Researcher: The target is a putative bacterial integron gene cassette protein: MVELTKEFLELEGVIARKSLLDAIQSDQSNPGCERRTFNFNLFDVEIDYVSGSVTVEDAISPCRDELVPLAAFLDVLRSV

The starting binder is a nanobody: EVQLVESGGGLVQAGGSLRLSCVASGITLNNGAMAWYRQPPGNERDWVATIYGGKTGYADSVKGRFTVSRDNAKNTLYLQMNSLEPEDTATYYCWDLLYDIWGQGTLVTVSS

Modelled complex:
Amino acid sequence: MVELTKEFLELEGVIARKSLLDAIQSDQSNPGCERRTFNFNLFDVEIDYVSGSVTVEDAISPCRDELVPLAAFLDVLRSV
Amino acid sequence: EVQLVESGGGLVQAGGSLRLSCVASGITLNNGAMAWYRQPPGNERDWVATIYGGKTGYADSVKGRFTVSRDNAKNTLYLQMNSLEPEDTATYYCWDLLYDIWGQGTLVTVSS
Repeated sequence: MVELTKEFLELEGVIARKSLLDAIQSDQSNPGCERRTFNFNLFDVEIDYVSGSVTVEDAISPCRDELVPLAAFLDVLRSV
Repeated sequence: EVQLVESGGGLVQAGGSLRLSCVASGITLNNGAMAWYRQPPGNERDWVATIYGGKTGYADSVKGRFTVSRDNAKNTLYLQMNSLEPEDTATYYCWDLLYDIWGQGTLVTVSS
């Protein structure tokens, strides 16, 4: 279920993980639009806070994507 | 210690109503995302409803029947469930996005 998400984090590295966590935390303190989009070098990520879903898409091969429940996505991001 | 505690579940006849409560302790609720999920017996946990800022969202299966709301003065998230159906039978869980914390759940059983 989260295999492309794990690949995303391995390839984009610690900076992508930190950027996502920081942005998500900021959004909870000051809610804005329900959807956030992040464009990384190899992947695009869209978070929908209301529907509770995250799309991770390979930016080079757009047919390769993964739809992940937001709670599961956060578990992967926060794994140590 | 941050905790979420759900209550208000029970046995209800189809067509009935229940209101679930989720009380937070160790944190003060604000406008961040909180959600209700449910886990039917023998199945995976499914999204039910979210409140985020002033916006709410619902799974298609509950839209028009369930209402999520939040009372920050009482540090409580609510789920009003109307027109209950046997398919709504599940353990209902409260979730807070910022802390990534779940309650222990409250069981709702809807009999036909």

How does it sit?

Modeller: All structures and binding effects here are computed, not observed, and numbering runs sequentially along each chain. The binder's CDR3 lies against target helices carrying Q25, Q28 and L70 to R78. CDR1, CDR2 and framework W47 reach target loops around P31 and V50.

Researcher: The binder's L97 nestles among the target's Q28, Y49, L70 and L74, and its backbone hydrogen-bonds to R78. Does L97Y damage the interface?

Modeller: Yes, predicted binding suffers greatly, and no reliable pose emerges. Tyrosine may be too bulky for this largely hydrophobic pocket.

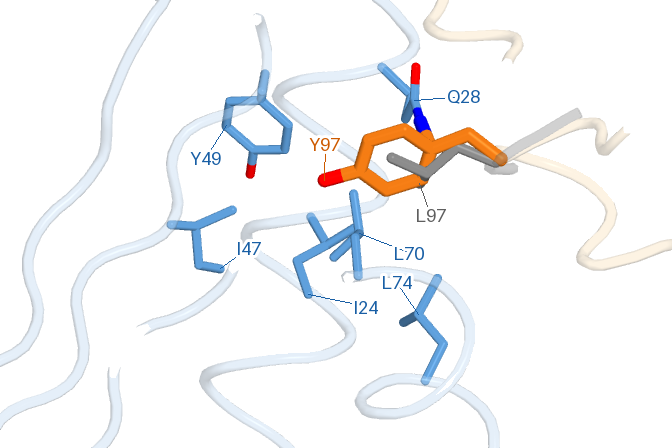
L97Y beside target Q28, Y49, L70 and L74, with the old side chain gray, the new one orange and target residues blue. Only one of the repeated predictions is pictured each time, with dashes for its possible hydrogen bonds; a bond that most other predictions lack is treated as absent in the text.

Researcher: Y52 in CDR2 hydrogen-bonds to the target's D27 backbone and touches P31, E34, Y49 and V50. Where does Y52R land relative to the incumbent, our best design so far?

Modeller: Below it in the predictions, with uncertain placement. Flexible arginine probably cannot replace the ring's packing, even with acidic residues nearby.

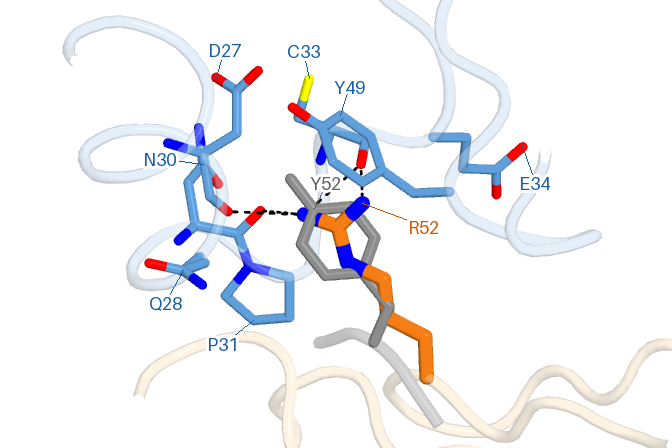
Y52R beside target D27, P31, E34 and Y49.

Researcher: D100 in CDR3 forms a salt bridge with the target's R78 and lies near its D75. Is D100N beneficial?

Modeller: Yes, the predicted gain is large, making this the incumbent. N100 gives up the salt bridge but hydrogen-bonds to the target's D75 and A71 backbone and touches L74. The binder's W47 gains a hydrogen bond to the V50 backbone, while W95 leaves L74. The neutral amide likely turns repulsion from D75 into attraction.

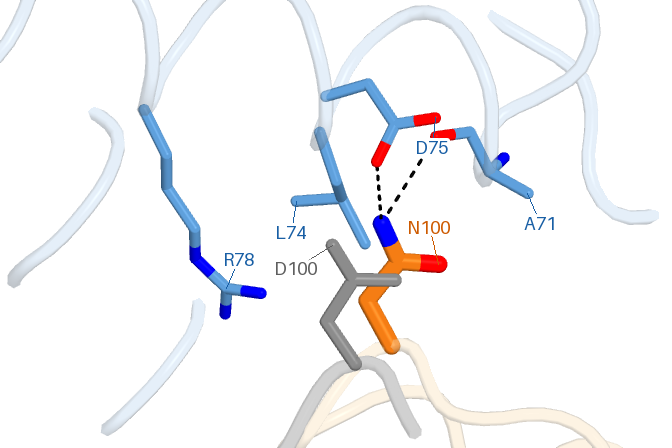
D100N beside target A71, L74, D75 and R78.

Researcher: Does N100I, replacing the amide bonded to the target's A71 and D75, harm the interface?

Modeller: Yes, modelled binding falls sharply. I100 rests against the target's L74 and R78, its backbone bonding to R78, but the amide's bonds vanish, as does W47's. Added packing by the binder's K55, W95 and L97 apparently cannot compensate.

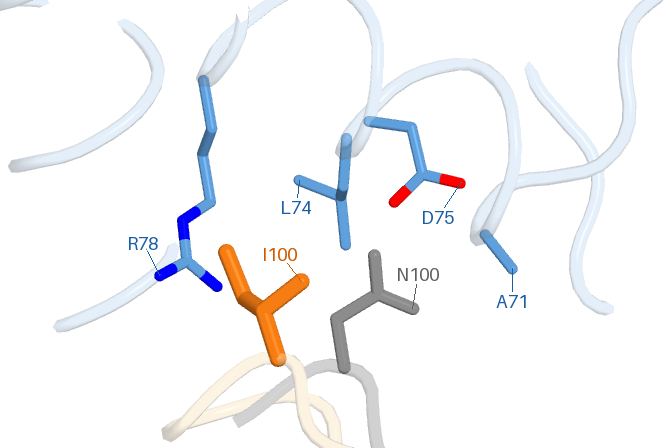
N100I beside target A71, L74, D75 and R78.

Researcher: Where does N100K land, replacing that same link to the target's A71 and D75?

Modeller: Far below the incumbent, with no dependable predicted pose. Lysine could pair with D75, but may be too long or be repelled by the target's R78.

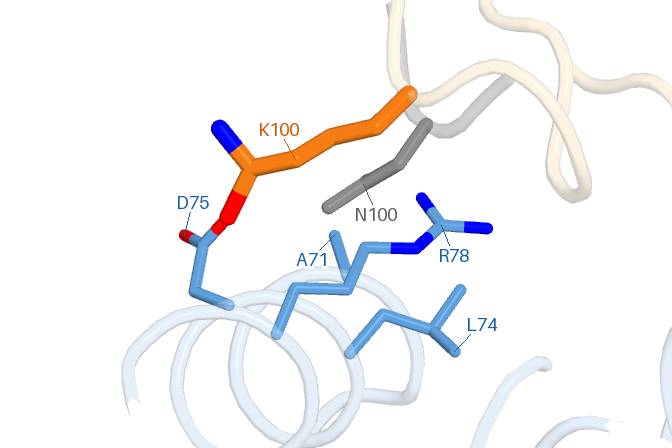
N100K beside target A71, D75 and R78.

Researcher: G57 in CDR2 only grazes the target's V50. Does G57S help?

Modeller: No, it is predicted to be highly detrimental, leaving the pose unresolved. A hydroxyl may suit the hydrophobic V50 poorly, though so faint a contact hardly explains the drop.

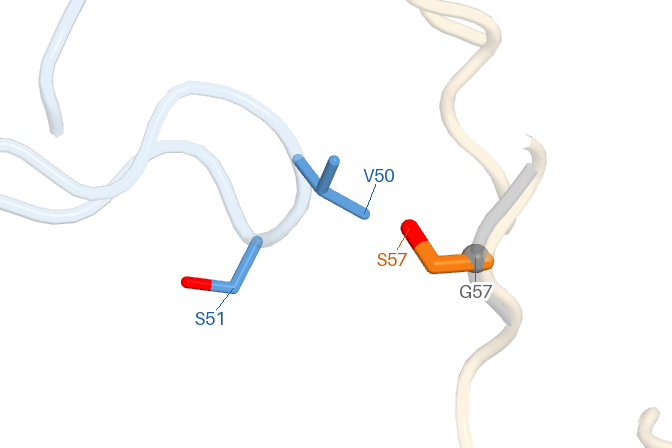
G57S, laid onto the earlier design's pose, beside target V50 and S51.

Researcher: L98 in CDR3 leans on the target's Q25 and Q28, and its backbone bonds to R78. Is L98Q damaging?

Modeller: Yes, binding likely suffers. Q98 keeps the backbone bond but loses the packing, suggesting that leucine's shape and nonpolar surface fit these target glutamines better.

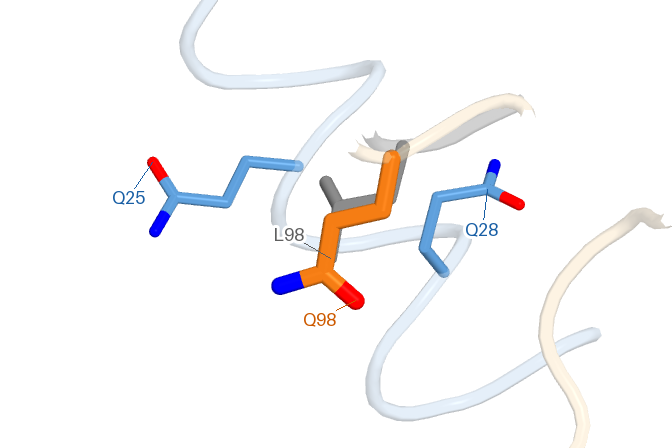
L98Q beside target Q25 and Q28.

Researcher: N31 in CDR1 touches the target's P31. How does N31V compare with the incumbent?

Modeller: It lands above it in the predictions and is carried forward with D100N. V31 touches the same proline, whose nonpolar ring plausibly prefers valine to an amide.

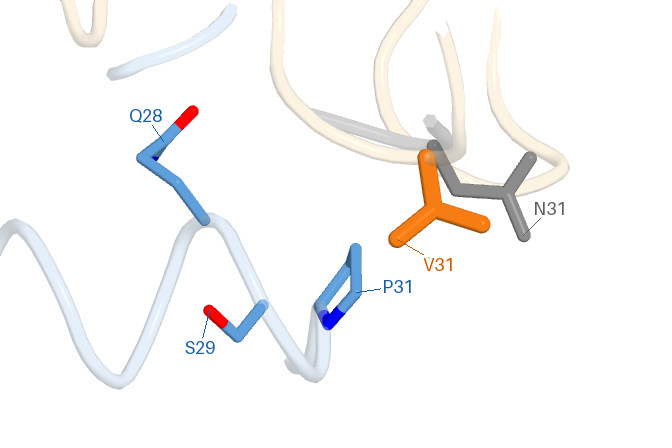
N31V beside target Q28, S29 and P31.

Researcher: Back at L98, against the target's Q25 and Q28, is L98Y beneficial?

Modeller: No, it is expected to hurt badly, and the binder finds no convincing placement. The ring may be too large for the helix surface that leucine fits.

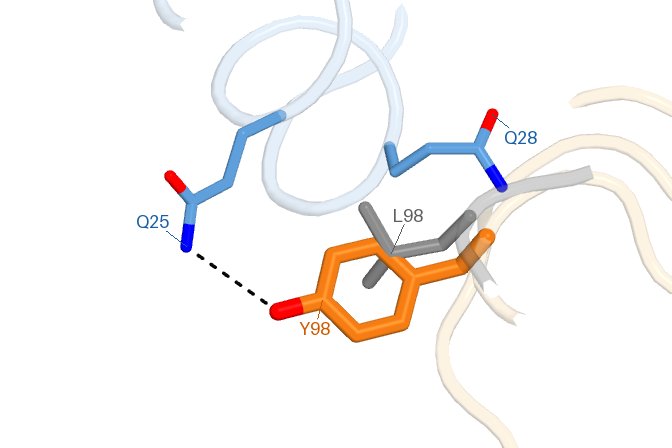
L98Y beside target Q25 and Q28.

Researcher: A33 in CDR1 hydrogen-bonds through its backbone to the target's Q28. Does A33N damage the interface?

Modeller: Yes, predicted binding suffers severely, with no trustworthy pose. Such a close backbone approach probably leaves little room for a larger side chain.

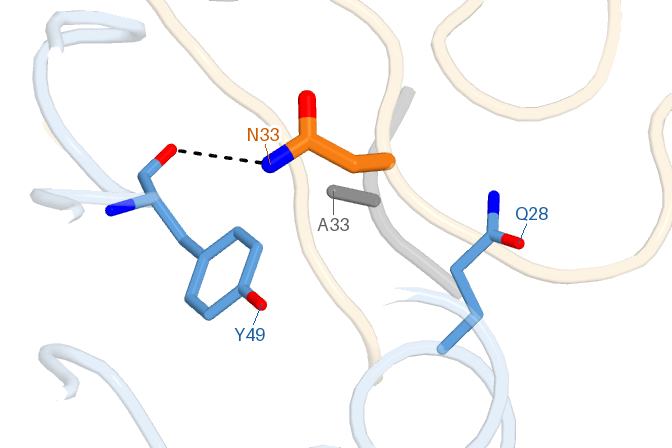
A33N beside target Q28 and Y49.

Researcher: Y99 in CDR3 just brushes the target's R78. Where does Y99I land?

Modeller: Far below the incumbent, its modelled position uncertain. The contacts do not explain this, though tyrosine might support the loop's shape.

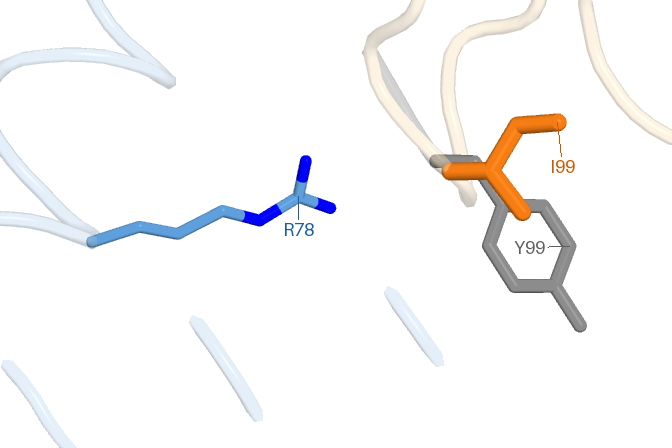
Y99I beside target R78.

Researcher: Does L97N help, where leucine meets the target's Q28, Y49, L70 and L74?

Modeller: No, the computed loss is large and the pose is in doubt. Together with L97Y, this suggests the pocket needs both leucine's size and its nonpolar character.

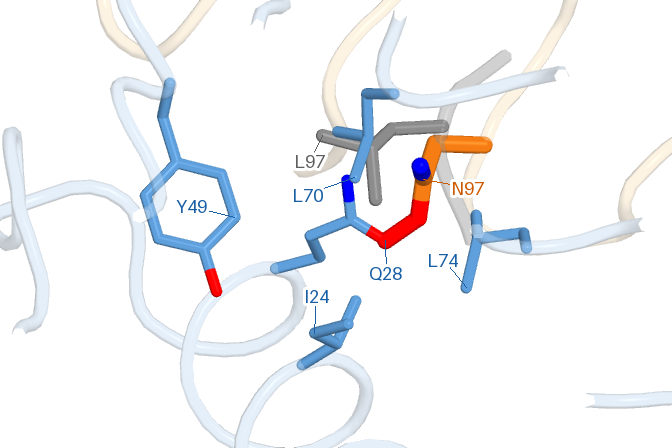
L97N beside target Q28, Y49, L70 and L74.

Researcher: N100 bonds to the target's A71 and D75 and touches L74. Does N100F impair binding?

Modeller: Yes, heavily, by prediction. F100 lies against the target's L74 and R78 without the amide's bonds. The binder's W95 regains L74, but W47 loses V50 and L98 loses its bond to R78. As with isoleucine, packing seems a poor substitute for hydrogen bonding here.

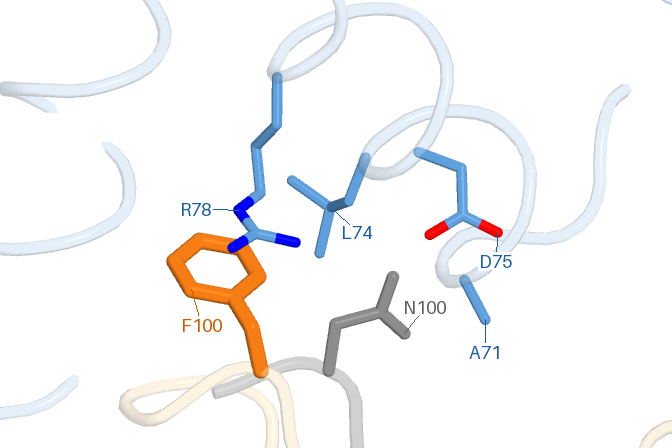
N100F beside target A71, L74, D75 and R78.

Researcher: Returning to G57, which skims the target's V50, where does G57F land?

Modeller: Above the incumbent in the predictions, so it joins N31V+D100N. F57 covers the target's E34 and V50. The binder's Y37 gains a hydrogen bond to the S51 backbone, K55 forms a salt bridge with E34, and Y52 gains a bond to Q28 while leaving V50. Unlike serine, the ring offers a broad nonpolar face, which may settle its neighbours too.

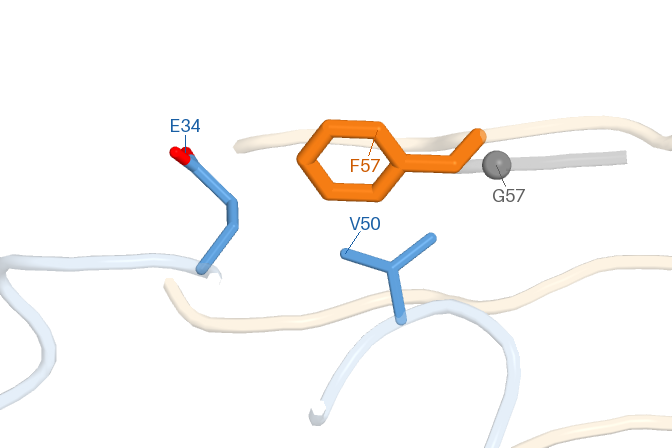
G57F beside target E34 and V50.

Researcher: Y52 now bonds to the target's Q28 and D27 backbone and touches P31, E34 and Y49. Is Y52R beneficial in this setting?

Modeller: No, the predicted penalty is large this time, again without a credible pose. Arginine probably cannot reproduce that combination of ring packing and hydrogen bonds.

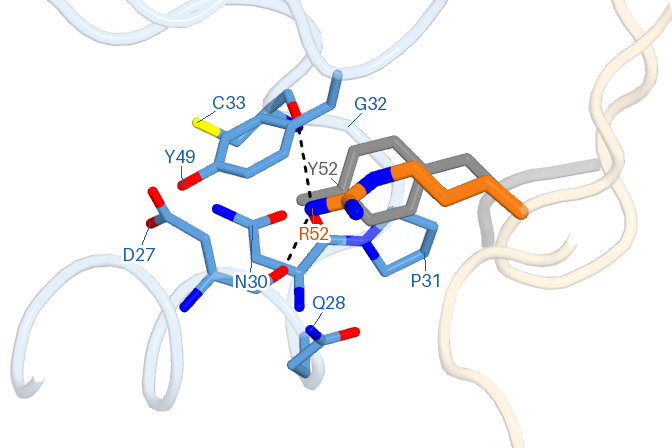
Y52R beside target D27, Q28, P31 and Y49.

Researcher: Does Y52H, putting another ring at those same target contacts, damage the interface?

Modeller: Yes, binding likely suffers greatly, and placement is unreliable. Histidine is shorter and may not reach the target's D27 backbone as tyrosine's hydroxyl does.

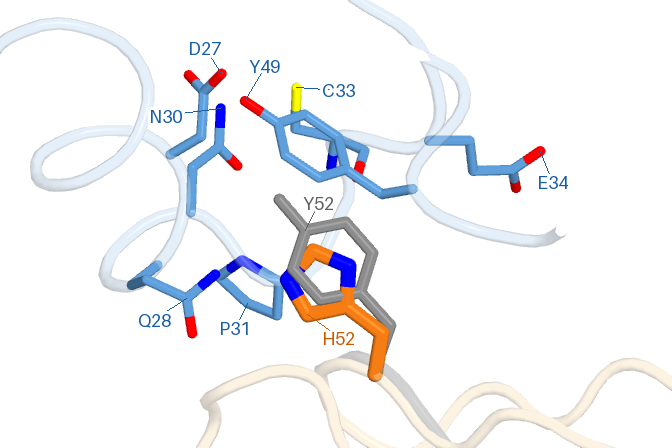
Y52H beside target D27, Q28, P31, E34 and Y49.

Researcher: Which design is best overall?

Modeller: N31V+G57F+D100N, predicted to be far better than the start, with a well-defined interface: EVQLVESGGGLVQAGGSLRLSCVASGITLNVGAMAWYRQPPGNERDWVATIYGGKTFYADSVKGRFTVSRDNAKNTLYLQMNSLEPEDTATYYCWDLLYNIWGQGTLVTVSS

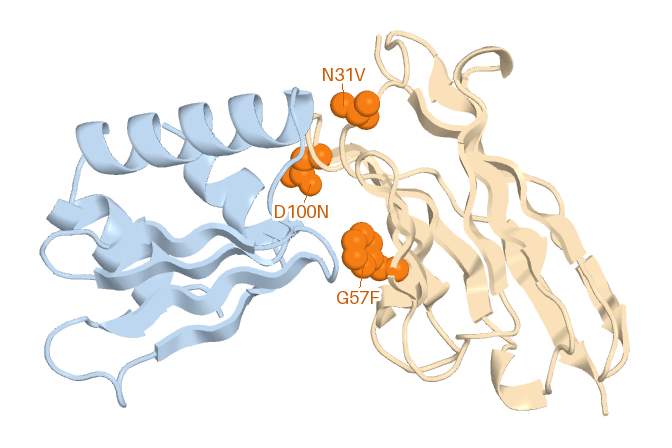
The final complex, target pale blue and binder pale orange, with side chains that differ from the start as orange spheres.

Researcher: What does this target want from a binder?

Modeller: The predictions favor leucine at binder position 97, in the pocket by the target's Y49 and L70, and at 98, against Q25 and Q28. Position 100 prefers a short, neutral amide that bonds to the target's A71 and D75. Position 52 suits tyrosine, with its ring and long reach, while valine at 31 and phenylalanine at 57 give nonpolar cover to the target's P31 and V50. The binder's W47, T50 and W95 also contribute contacts, but no trial mutates them.

The predictions argue against tyrosine or polar amides in place of either leucine, charged or hydrophobic residues at 100, arginine or histidine at 52, and enlarging A33. They also disfavor serine at 57 and isoleucine at 99, so even a position with little target contact may be sensitive to mutation.